Client: What is the target, and where is the site?

Consultant: It is a PRC-barrel domain-containing protein from a Chloroflexota bacterium, possibly just one domain of it. The site spans several strands, a neighboring loop and the start of the chain.

Client: These are the sequences.

Target: MRTGKDLAGLAIIDVRDGKKLGAVDEVVISPDDGRLLGFVMKRGGLFSSEEAIVEMEDVRSIGPDAITVEGDEVVHTPEASAEAFRDARGGDRSLVGRKVVTQGGSVAGQVSDFVVNEEQRRVTALIVGGGLLEQGNALQADRIVSVGPDVIIVRDDGAADGDAGPFAAT

Starting binder: MTYREKVERIFEQFREVAAANGVEVSDDRLDRFKAKILERYDPNLSKNASKYFREFVKFLEKQ

In silico complex, binder last:
């Protein structure tokens, strides 16, 4: 398991020639189901505003020291990315910084980070800072009811639930 | 709630997240990590949860 902050800055390497293509700037996560959609990376020099993306289907491995791909042809401009990727980035429904509220109306805190499973390529927990201890500081993703434009709704801590949420493992 | 009680609750949640990712953490290993945190009184423990979770993950990667 890895955090979003630990994925940030990770090198993206082409295994065909050992070239560093860039470094992770943003981890793009579906707000609908928590799957990793890909990475935004920075390329070029100090004054470059050029963004590049790698979609998750083209990622060979999320390794401890690098993300690997097979060839630089998998690198695209943001405009060439899938609509789901474009809709998930840009902060509109991003996870980090979003307030967490329980279905019972209690403020659980604010998302400061998230946890991913590299093999399942999905979010498995939210790290929540400044919240009530009863609601927790590490919330498993299966507690997520919805990711809205203003807040993330989670089930109350310890509540019984008959149905898996949208971020539950399949 | 005492500082010790806060540390116990937060790091039990961290162990639960690890278990959900297929990483089992023994009581002995968790207690060794918690002992280091108990020595470093932090009045902002909950606000620093992301920092401590990242330390916890690095701790779990060691053999």
């Amino acid at each position: 398991m890895r955090t979003g902050k630990d994925l940030a800055g990770l090198a993206i390497i082409d295994v065909r020639d050992g070239k560093k293509l860039g470094a992770v700037d943003e981890v793009v996560i579906s707000p609908d189901d928590g799957r990793l959609l890909g990475f935004v990376m920075k390329r070029g020099g100090l004054f470059s505003s050029e963004e590049a993306i790698v979609e998750m289907e083209d990622v060979r491995s999320i390794g401890p020291d690098a993300i690997t791909v097979e060839g630089d042809e998998v690198v695209h401009t943001p405009e060439a990315s899938a609509e789901a990727f474009r809709d998930a980035r840009g902060g509109d429904r991003s996870l980090v910084g979003r307030k967490v509220v329980t279905q019972g109306g209690s403020v659980a805190g604010q998302v400061s980070d998230f946890v991913v499973n590299e093999e399942q390529r999905r979010v498995t927990a939210l790290i929540v800072g400044g919240g009530l201890l009863e609601q927790g500081n590490a919330l498993q993703a299966d507690r997520i009811v919805s990711v809205g434009p203003d807040v993330i709704i989670v089930r109350d801590d310890g509540a019984a639930d008959g149905d898996a949420g949208p971020f539950a493992a399949t | 709630m005492t500082y010790r009680e806060k540390v116990e609750r937060i790091f039990e949640q961290f162990r639960e997240v690890a278990a959900a990712n297929g990483v089992e953490v023994s009581d002995d290993r968790l207690d060794r990590f918690k002992a280091k945190i108990l020595e470093r009184y932090d009045p902002n423990l909950s606000k620093n949860a992301s920092k401590y979770f990242r330390e916890f993950v690095k701790f779990l990667e060691k053999q």

How do they meet?

Consultant: The binder lays its first and third helices across the site. All structures and effects here come from computation, with nothing measured experimentally.

Client: What does Gln13→Asn/Phe14→Leu/Glu16→Leu/Ala20→Ser do to the binder?

Consultant: It is computed to be strongly unfavorable. Asn13 bonds to target Asn137 but loses Gln13's backbone hydrogen bond there, while Leu14 gives up Phe14's contact with target Ala138. Both may be too short. Positions 16 and 20 remain peripheral.

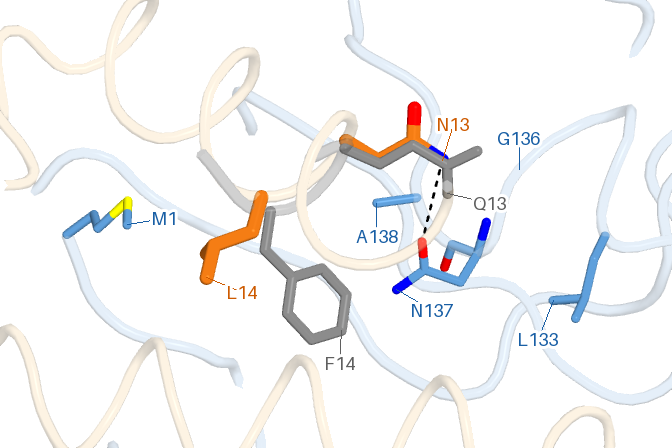
Gln13→Asn/Phe14→Leu near target Gly136, Asn137 and Ala138, with old side chains gray, new ones orange and target residues blue. Dashes in these pictures mark polar contacts in a single prediction; the text follows the consensus of the predictions, so the two can differ.

Client: And Asn21→Asp/Ala49→Leu?

Consultant: The pair is computed to be about neutral, so the starting design remains the running best. Asp21 keeps Asn21's hydrogen bond to target Asn117 but loses the one to Thr124, perhaps because aspartate cannot donate. Leu49 touches target Asn137, as alanine does.

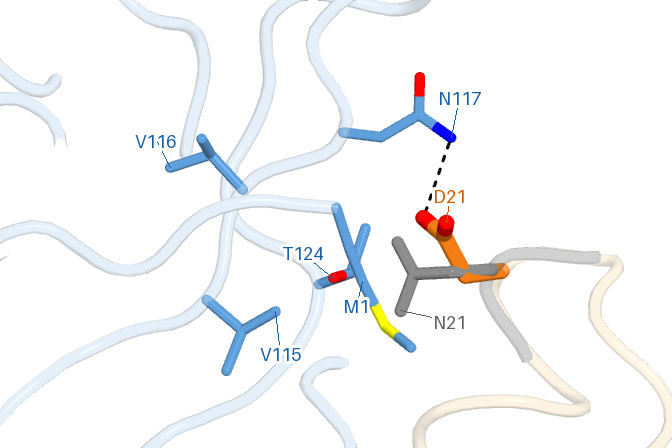
Asn21→Asp beside target Met1, Asn117 and Thr124.

Client: What about Phe14→Glu/Glu16→Arg/Ala49→Gly/Ser50→Val?

Consultant: This mutant is computed to be very unfavorable, with no reliable placement on the target. Valine cannot make Ser50's hydrogen bonds to target Lys5 and Asp113, glutamate puts charge where Phe14 meets target Ala138, and glycine can loosen a helix. Any could contribute.

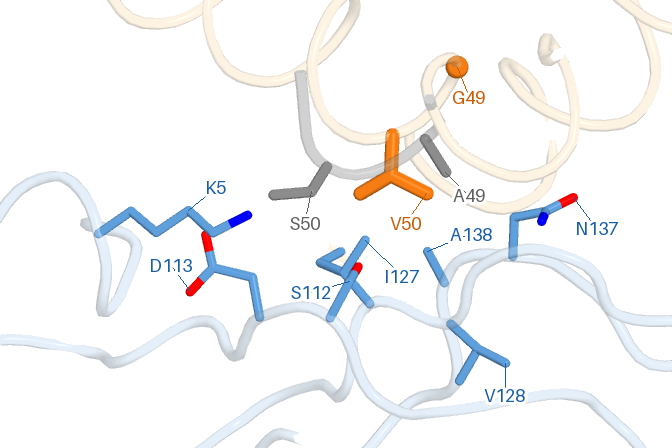
Ser50→Val/Ala49→Gly laid onto the earlier pose, near target Lys5, Asp113 and Asn137.

Client: How does Ile10→Pro/Ala49→Arg fare?

Consultant: It is computed to be heavily unfavorable. Arg49 reaches target Leu133 and Asn137, but Pro10 only grazes Asn137, where Ile10 sits snugly. Proline also lacks the backbone NH a helix needs, so it probably disturbs the first helix.

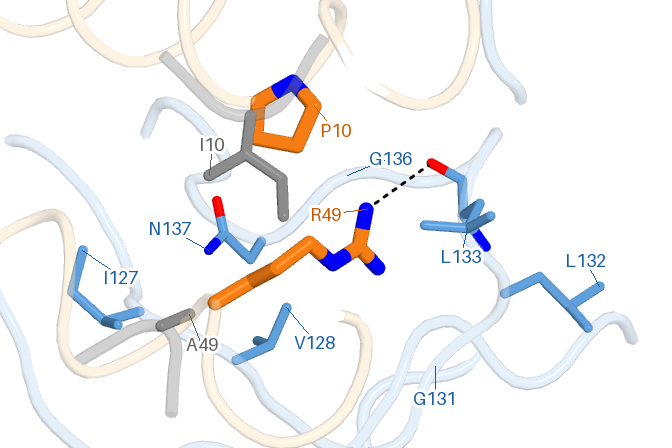
Ala49→Arg/Ile10→Pro near target Leu133, Gly136 and Asn137.

Client: What comes of Gln13→Tyr/Val17→Phe?

Consultant: The two rings are computed to be strongly unfavorable, and the binder shifts. Tyr13 lies against target Gln135, losing the bond to Asn137's backbone. Phe17 leaves target Val115 for Met1 and Thr124, keeping Ala125. The bulk likely prevents close seating.

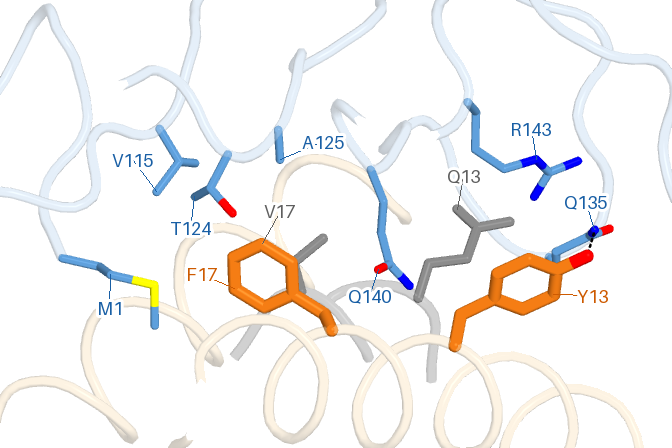
Val17→Phe/Gln13→Tyr near target Val115, Ala125 and Gln135.

Client: And Gln13→Glu/Ala49→Leu?

Consultant: That is computed to be favorable, and both swaps enter the running best. Glu13 keeps the bond to target Asn137's backbone and adds bonds to its side chain and Ala138's backbone. Leu49 offers Asn137 more nonpolar surface, though binder Ser46 stops bonding there. Neither swap is tested alone.

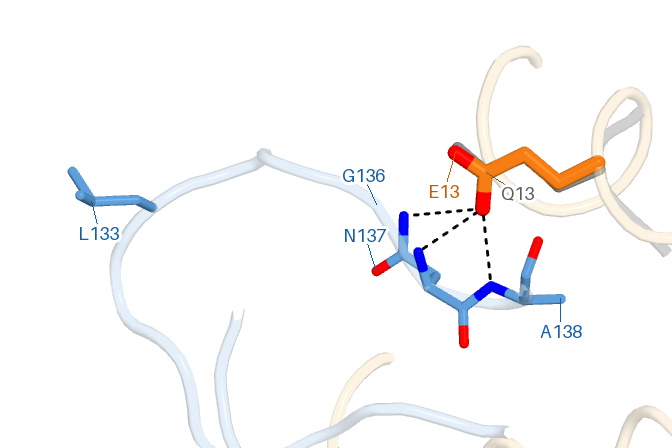
Gln13→Glu beside target Gly136, Asn137 and Ala138.

Client: What happens with Arg9→Ala/Leu49→Phe?

Consultant: The change is computed to be unfavorable. Ala9 forfeits Arg9's bond to target Glu134's backbone and its salt bridge with Asp157. Phe49 spreads onto target Ile127 and Ala138, but binder Phe14 and Val17 lose Ala138, which suggests crowding.

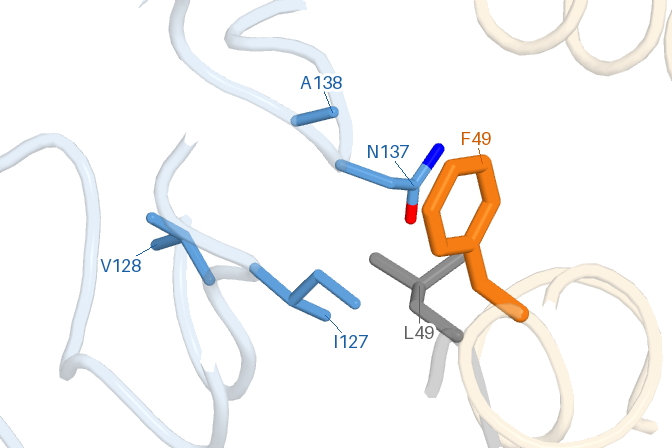
Leu49→Phe near target Ile127, Asn137 and Ala138.

Client: How about Glu13→Gln/Leu45→Phe?

Consultant: This mutant is computed to be favorable and becomes the running best. The restored Gln13 still bonds to target Asn137 and Ala138's backbone, so charge seems unnecessary here. Binder Arg9 moves from target Glu134 to bond with Gly136 and Asn137. Position 45 makes no lasting target contact with either residue, so any effect is presumably indirect.

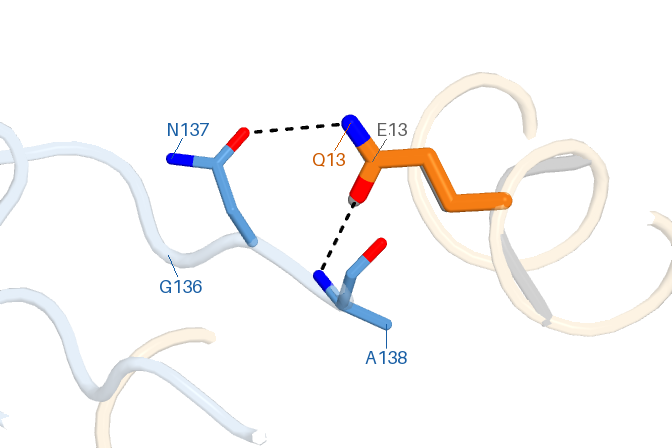
Glu13→Gln beside target Gly136, Asn137 and Ala138.

Client: And Val17→Ile/Arg54→Leu?

Consultant: Together they are computed to be unfavorable. Ile17 keeps target Ala125 and Ala138 but loses Val115. Leu54 still touches target Asp6, yet cannot form Arg54's salt bridges with Asp6 and Asp113. Relieving the like charge near target Lys5 apparently does not compensate.

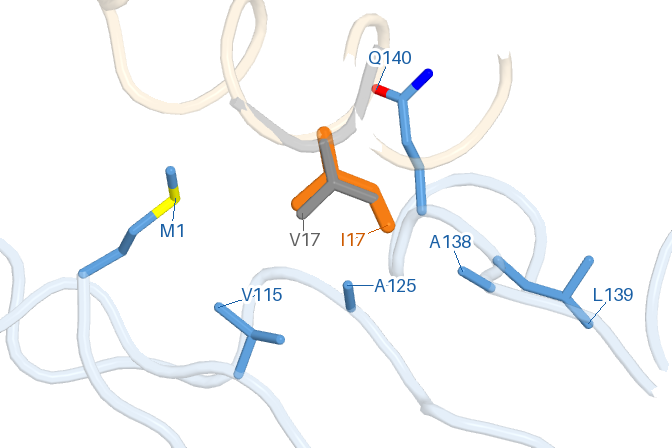
Val17→Ile near target Val115, Ala125 and Ala138.

Client: What does Met1→Leu/Arg9→Asn/Asn21→Thr/Leu49→Tyr give?

Consultant: It is computed to be severely unfavorable. Binder positions 1 and 9 let go of target Gln135, and Asn9 also loses arginine's bonds to Gly136 and Asn137. Thr21 still bonds to target Asn117 and Thr124. Tyr49 reaches target Ala138 while binder Phe14 and Val17 lose it, echoing the Phe49 mutant.

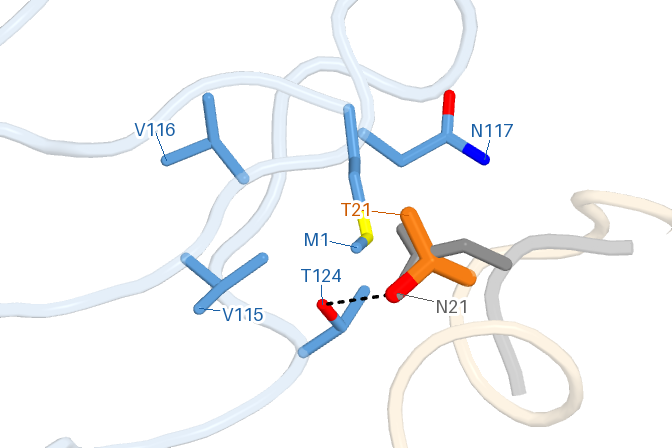
Asn21→Thr beside target Met1, Asn117 and Thr124.

Client: What about Phe53→Tyr/Arg54→Lys?

Consultant: Though conservative, the pair is computed to be unfavorable. Tyr53 gains a bond to target Met1's backbone but loses phenylalanine's contact with Ile127. Lys54 keeps the salt bridge to target Asp6 and drops Asp113. Arginine's broader charged tip may be better at spanning both.

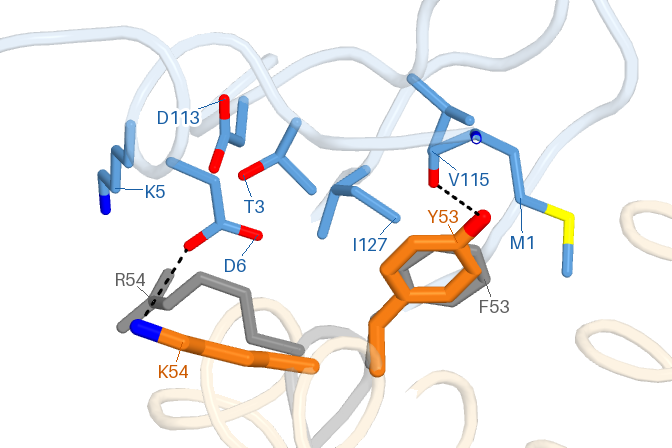
Phe53→Tyr/Arg54→Lys near target Met1, Asp6, Asp113 and Ile127.

Client: And Gln13→Tyr/Val17→Glu/Arg54→Phe/Leu60→Met?

Consultant: That set is computed to be very unfavorable, leaving the binding mode uncertain. It removes the residues bonding to target Ala138's backbone and Asp113's carboxylate from positions 13 and 54, and probably buries Glu17's charge against target Val115 and Ala125. Leu60 has little contact to lose.

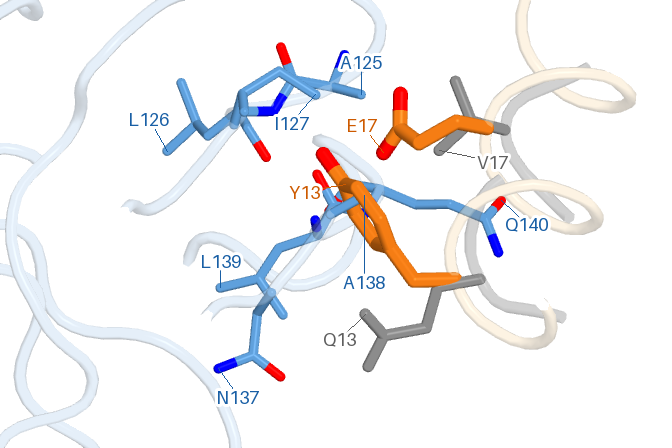
Gln13→Tyr/Val17→Glu laid onto the earlier pose, near target Ala125, Asn137 and Ala138.

Client: How does Val17→Leu/Phe45→Leu/Lys47→Ser/Leu49→Phe do?

Consultant: It is computed to be strongly unfavorable. Leu17 keeps target Ala138 but loses Val115 and Ala125, and Ser47 loses lysine's contact with target Gly131. Phe49 again reaches Ala138 as binder Phe14 leaves it. Position 45 stays out of contact. Greater nonpolar bulk seems no substitute for shape.

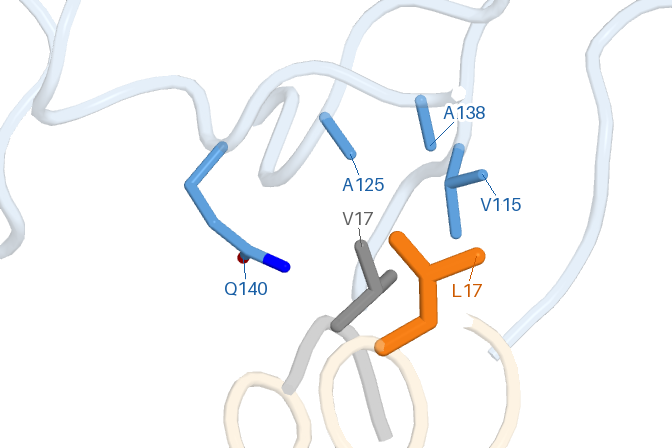
Val17→Leu near target Val115, Ala125 and Ala138.

Client: And Lys47→Tyr/Ser50→Glu/Phe53→Lys/Arg54→Tyr?

Consultant: These third-helix swaps are computed to be heavily unfavorable, and no dependable complex emerges. Glu50 would face the like charge of target Asp113, just as Arg54's salt bridge there disappears. Lys53 would bring charge to the nonpolar patch at target Val115 and Ile127.

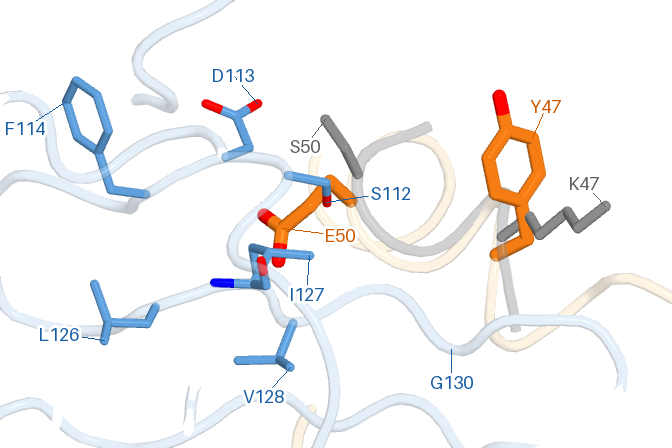
Lys47→Tyr/Ser50→Glu laid onto the earlier pose, near target Asp113, Ile127 and Gly130.

Client: What comes of Glu8→Thr/Lys36→Leu/Ser46→Tyr/Lys62→Ala?

Consultant: The mutant is computed to be favorable, and all four swaps join the running best. Ser46 touches target Gly130 and Gln135, whereas Tyr46 lies along Glu134, Gln135 and Gly136. A flat ring plausibly suits this exposed loop. The other three positions make no persistent target contact, but may still contribute.

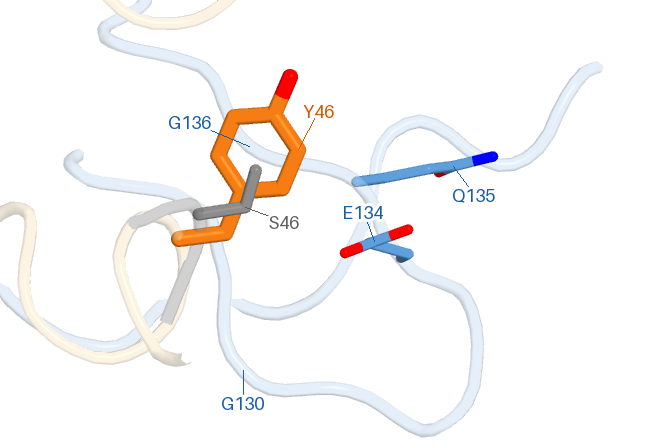
Ser46→Tyr beside target Gly130, Glu134, Gln135 and Gly136.

Client: What about Lys6→Tyr/Val17→Trp/Ser50→Arg/Arg54→Asn?

Consultant: It is computed to be severely unfavorable, without a trustworthy docking position. Tyr6 and Asn54 cannot keep the salt bridges to target Glu134 and Asp113. Trp17 and Arg50 probably overfill spaces that valine and serine fit.

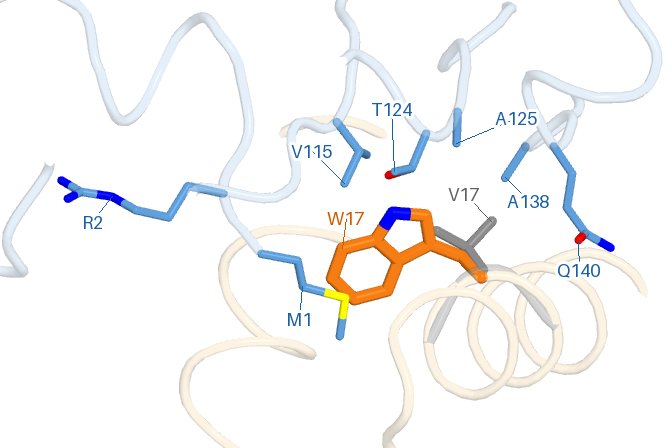
Val17→Trp laid onto the earlier pose, near target Val115, Thr124 and Ala125.

Client: And Glu16→Leu/Leu49→Ser?

Consultant: This pair is computed to be strongly unfavorable. Leu16 gains firmer contact with target Gln140, but Ser49 only brushes the region where Leu49 covers target Gly136 and Asn137. Binder Arg9 and Gln13 both lose bonds to Asn137, suggesting that leucine helps hold the loop in place.

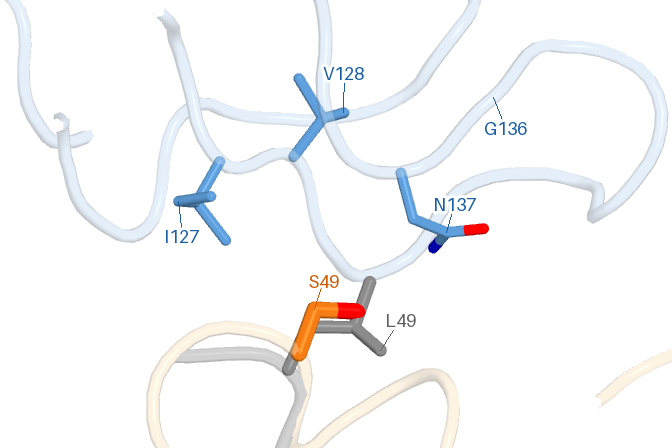
Leu49→Ser near target Ile127, Gly136 and Asn137.

Client: How does Arg9→Glu/Ile10→Ala/Tyr46→Ser/Leu49→Phe fare?

Consultant: It is computed to be very unfavorable. Glu9 and Ala10 lose their hold on target Asn137, and Ser46 trades the ring's broad contact for a bond to target Gln135. Phe49 once more reaches target Ala138, while binder Gln13 and Phe14 stop resting against it.

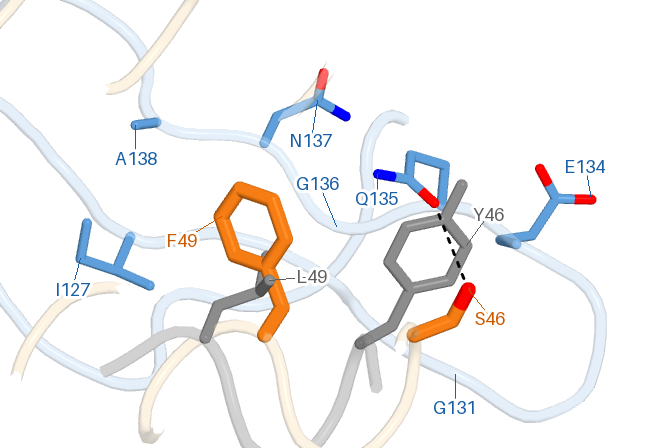
Leu49→Phe/Tyr46→Ser near target Gln135, Asn137 and Ala138.

Client: And Asn21→Trp/Lys47→Ala/Phe53→Trp/Leu60→Ile?

Consultant: The combination is computed to be unfavorable. Trp21 adds contact with target Val116 but loses the hydrogen bonds to Asn117 and Thr124. Trp53, like Tyr53, bonds to target Met1's backbone and loses Ile127. Ala47 scarcely reaches target Gly130, and position 60 stays marginal.

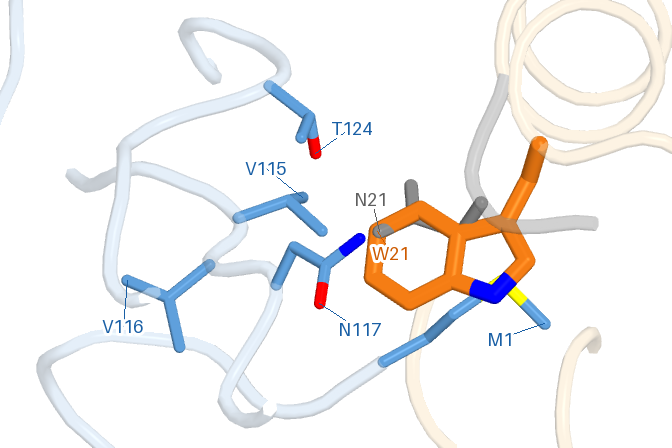
Asn21→Trp near target Val116, Asn117 and Thr124.

Client: Which design is best overall?

Consultant: The one carrying Glu8→Thr/Lys36→Leu/Leu45→Phe/Ser46→Tyr/Ala49→Leu/Lys62→Ala, with position 13 back at glutamine. It is computed to be far more favorable than the start, and its interface is predicted with confidence.

Final binder: MTYREKVTRIFEQFREVAAANGVEVSDDRLDRFKALILERYDPNFYKNLSKYFREFVKFLEAQ

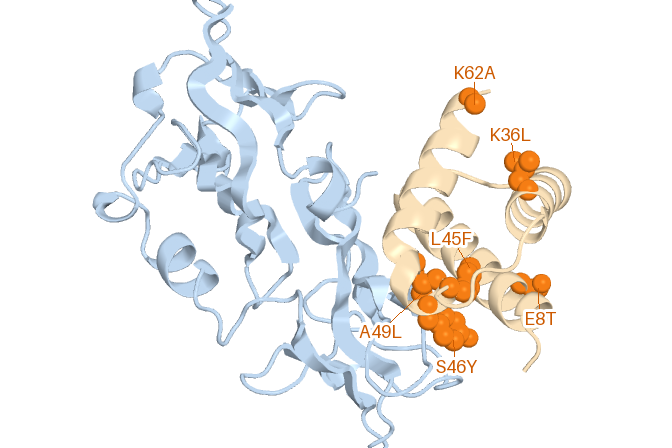
The whole final complex, with the target pale blue, the binder pale orange and side chains that differ from the start as orange spheres.

Client: So what does this target want from a binder?

Consultant: Every mutant combines swaps, so preferences at single positions are inferences. The predictions favor a close nonpolar center: compact Val17 against target Val115 and Ala125, Phe53 against target Val115 and Ile127, and Phe14 against target Ala138.

Along the target's loop to Asn137, they favor hydrogen bonds from Arg9 and from glutamine or glutamate at 13, supported by Ile10, medium-sized Leu49 and the ring of Tyr46. At the edges, they favor polar partners: Asn21 for target Asn117 and Thr124, small Ser50 and positive Arg54 for target Asp113, and Lys6 for target Glu134.

They disfavor bulk or charge at binder position 17, rings at 13 and 49, serine or glycine at 49, proline in the first helix, and giving up either arginine or Phe53. Extra contacts tend not to pay when they cost neighboring residues theirs.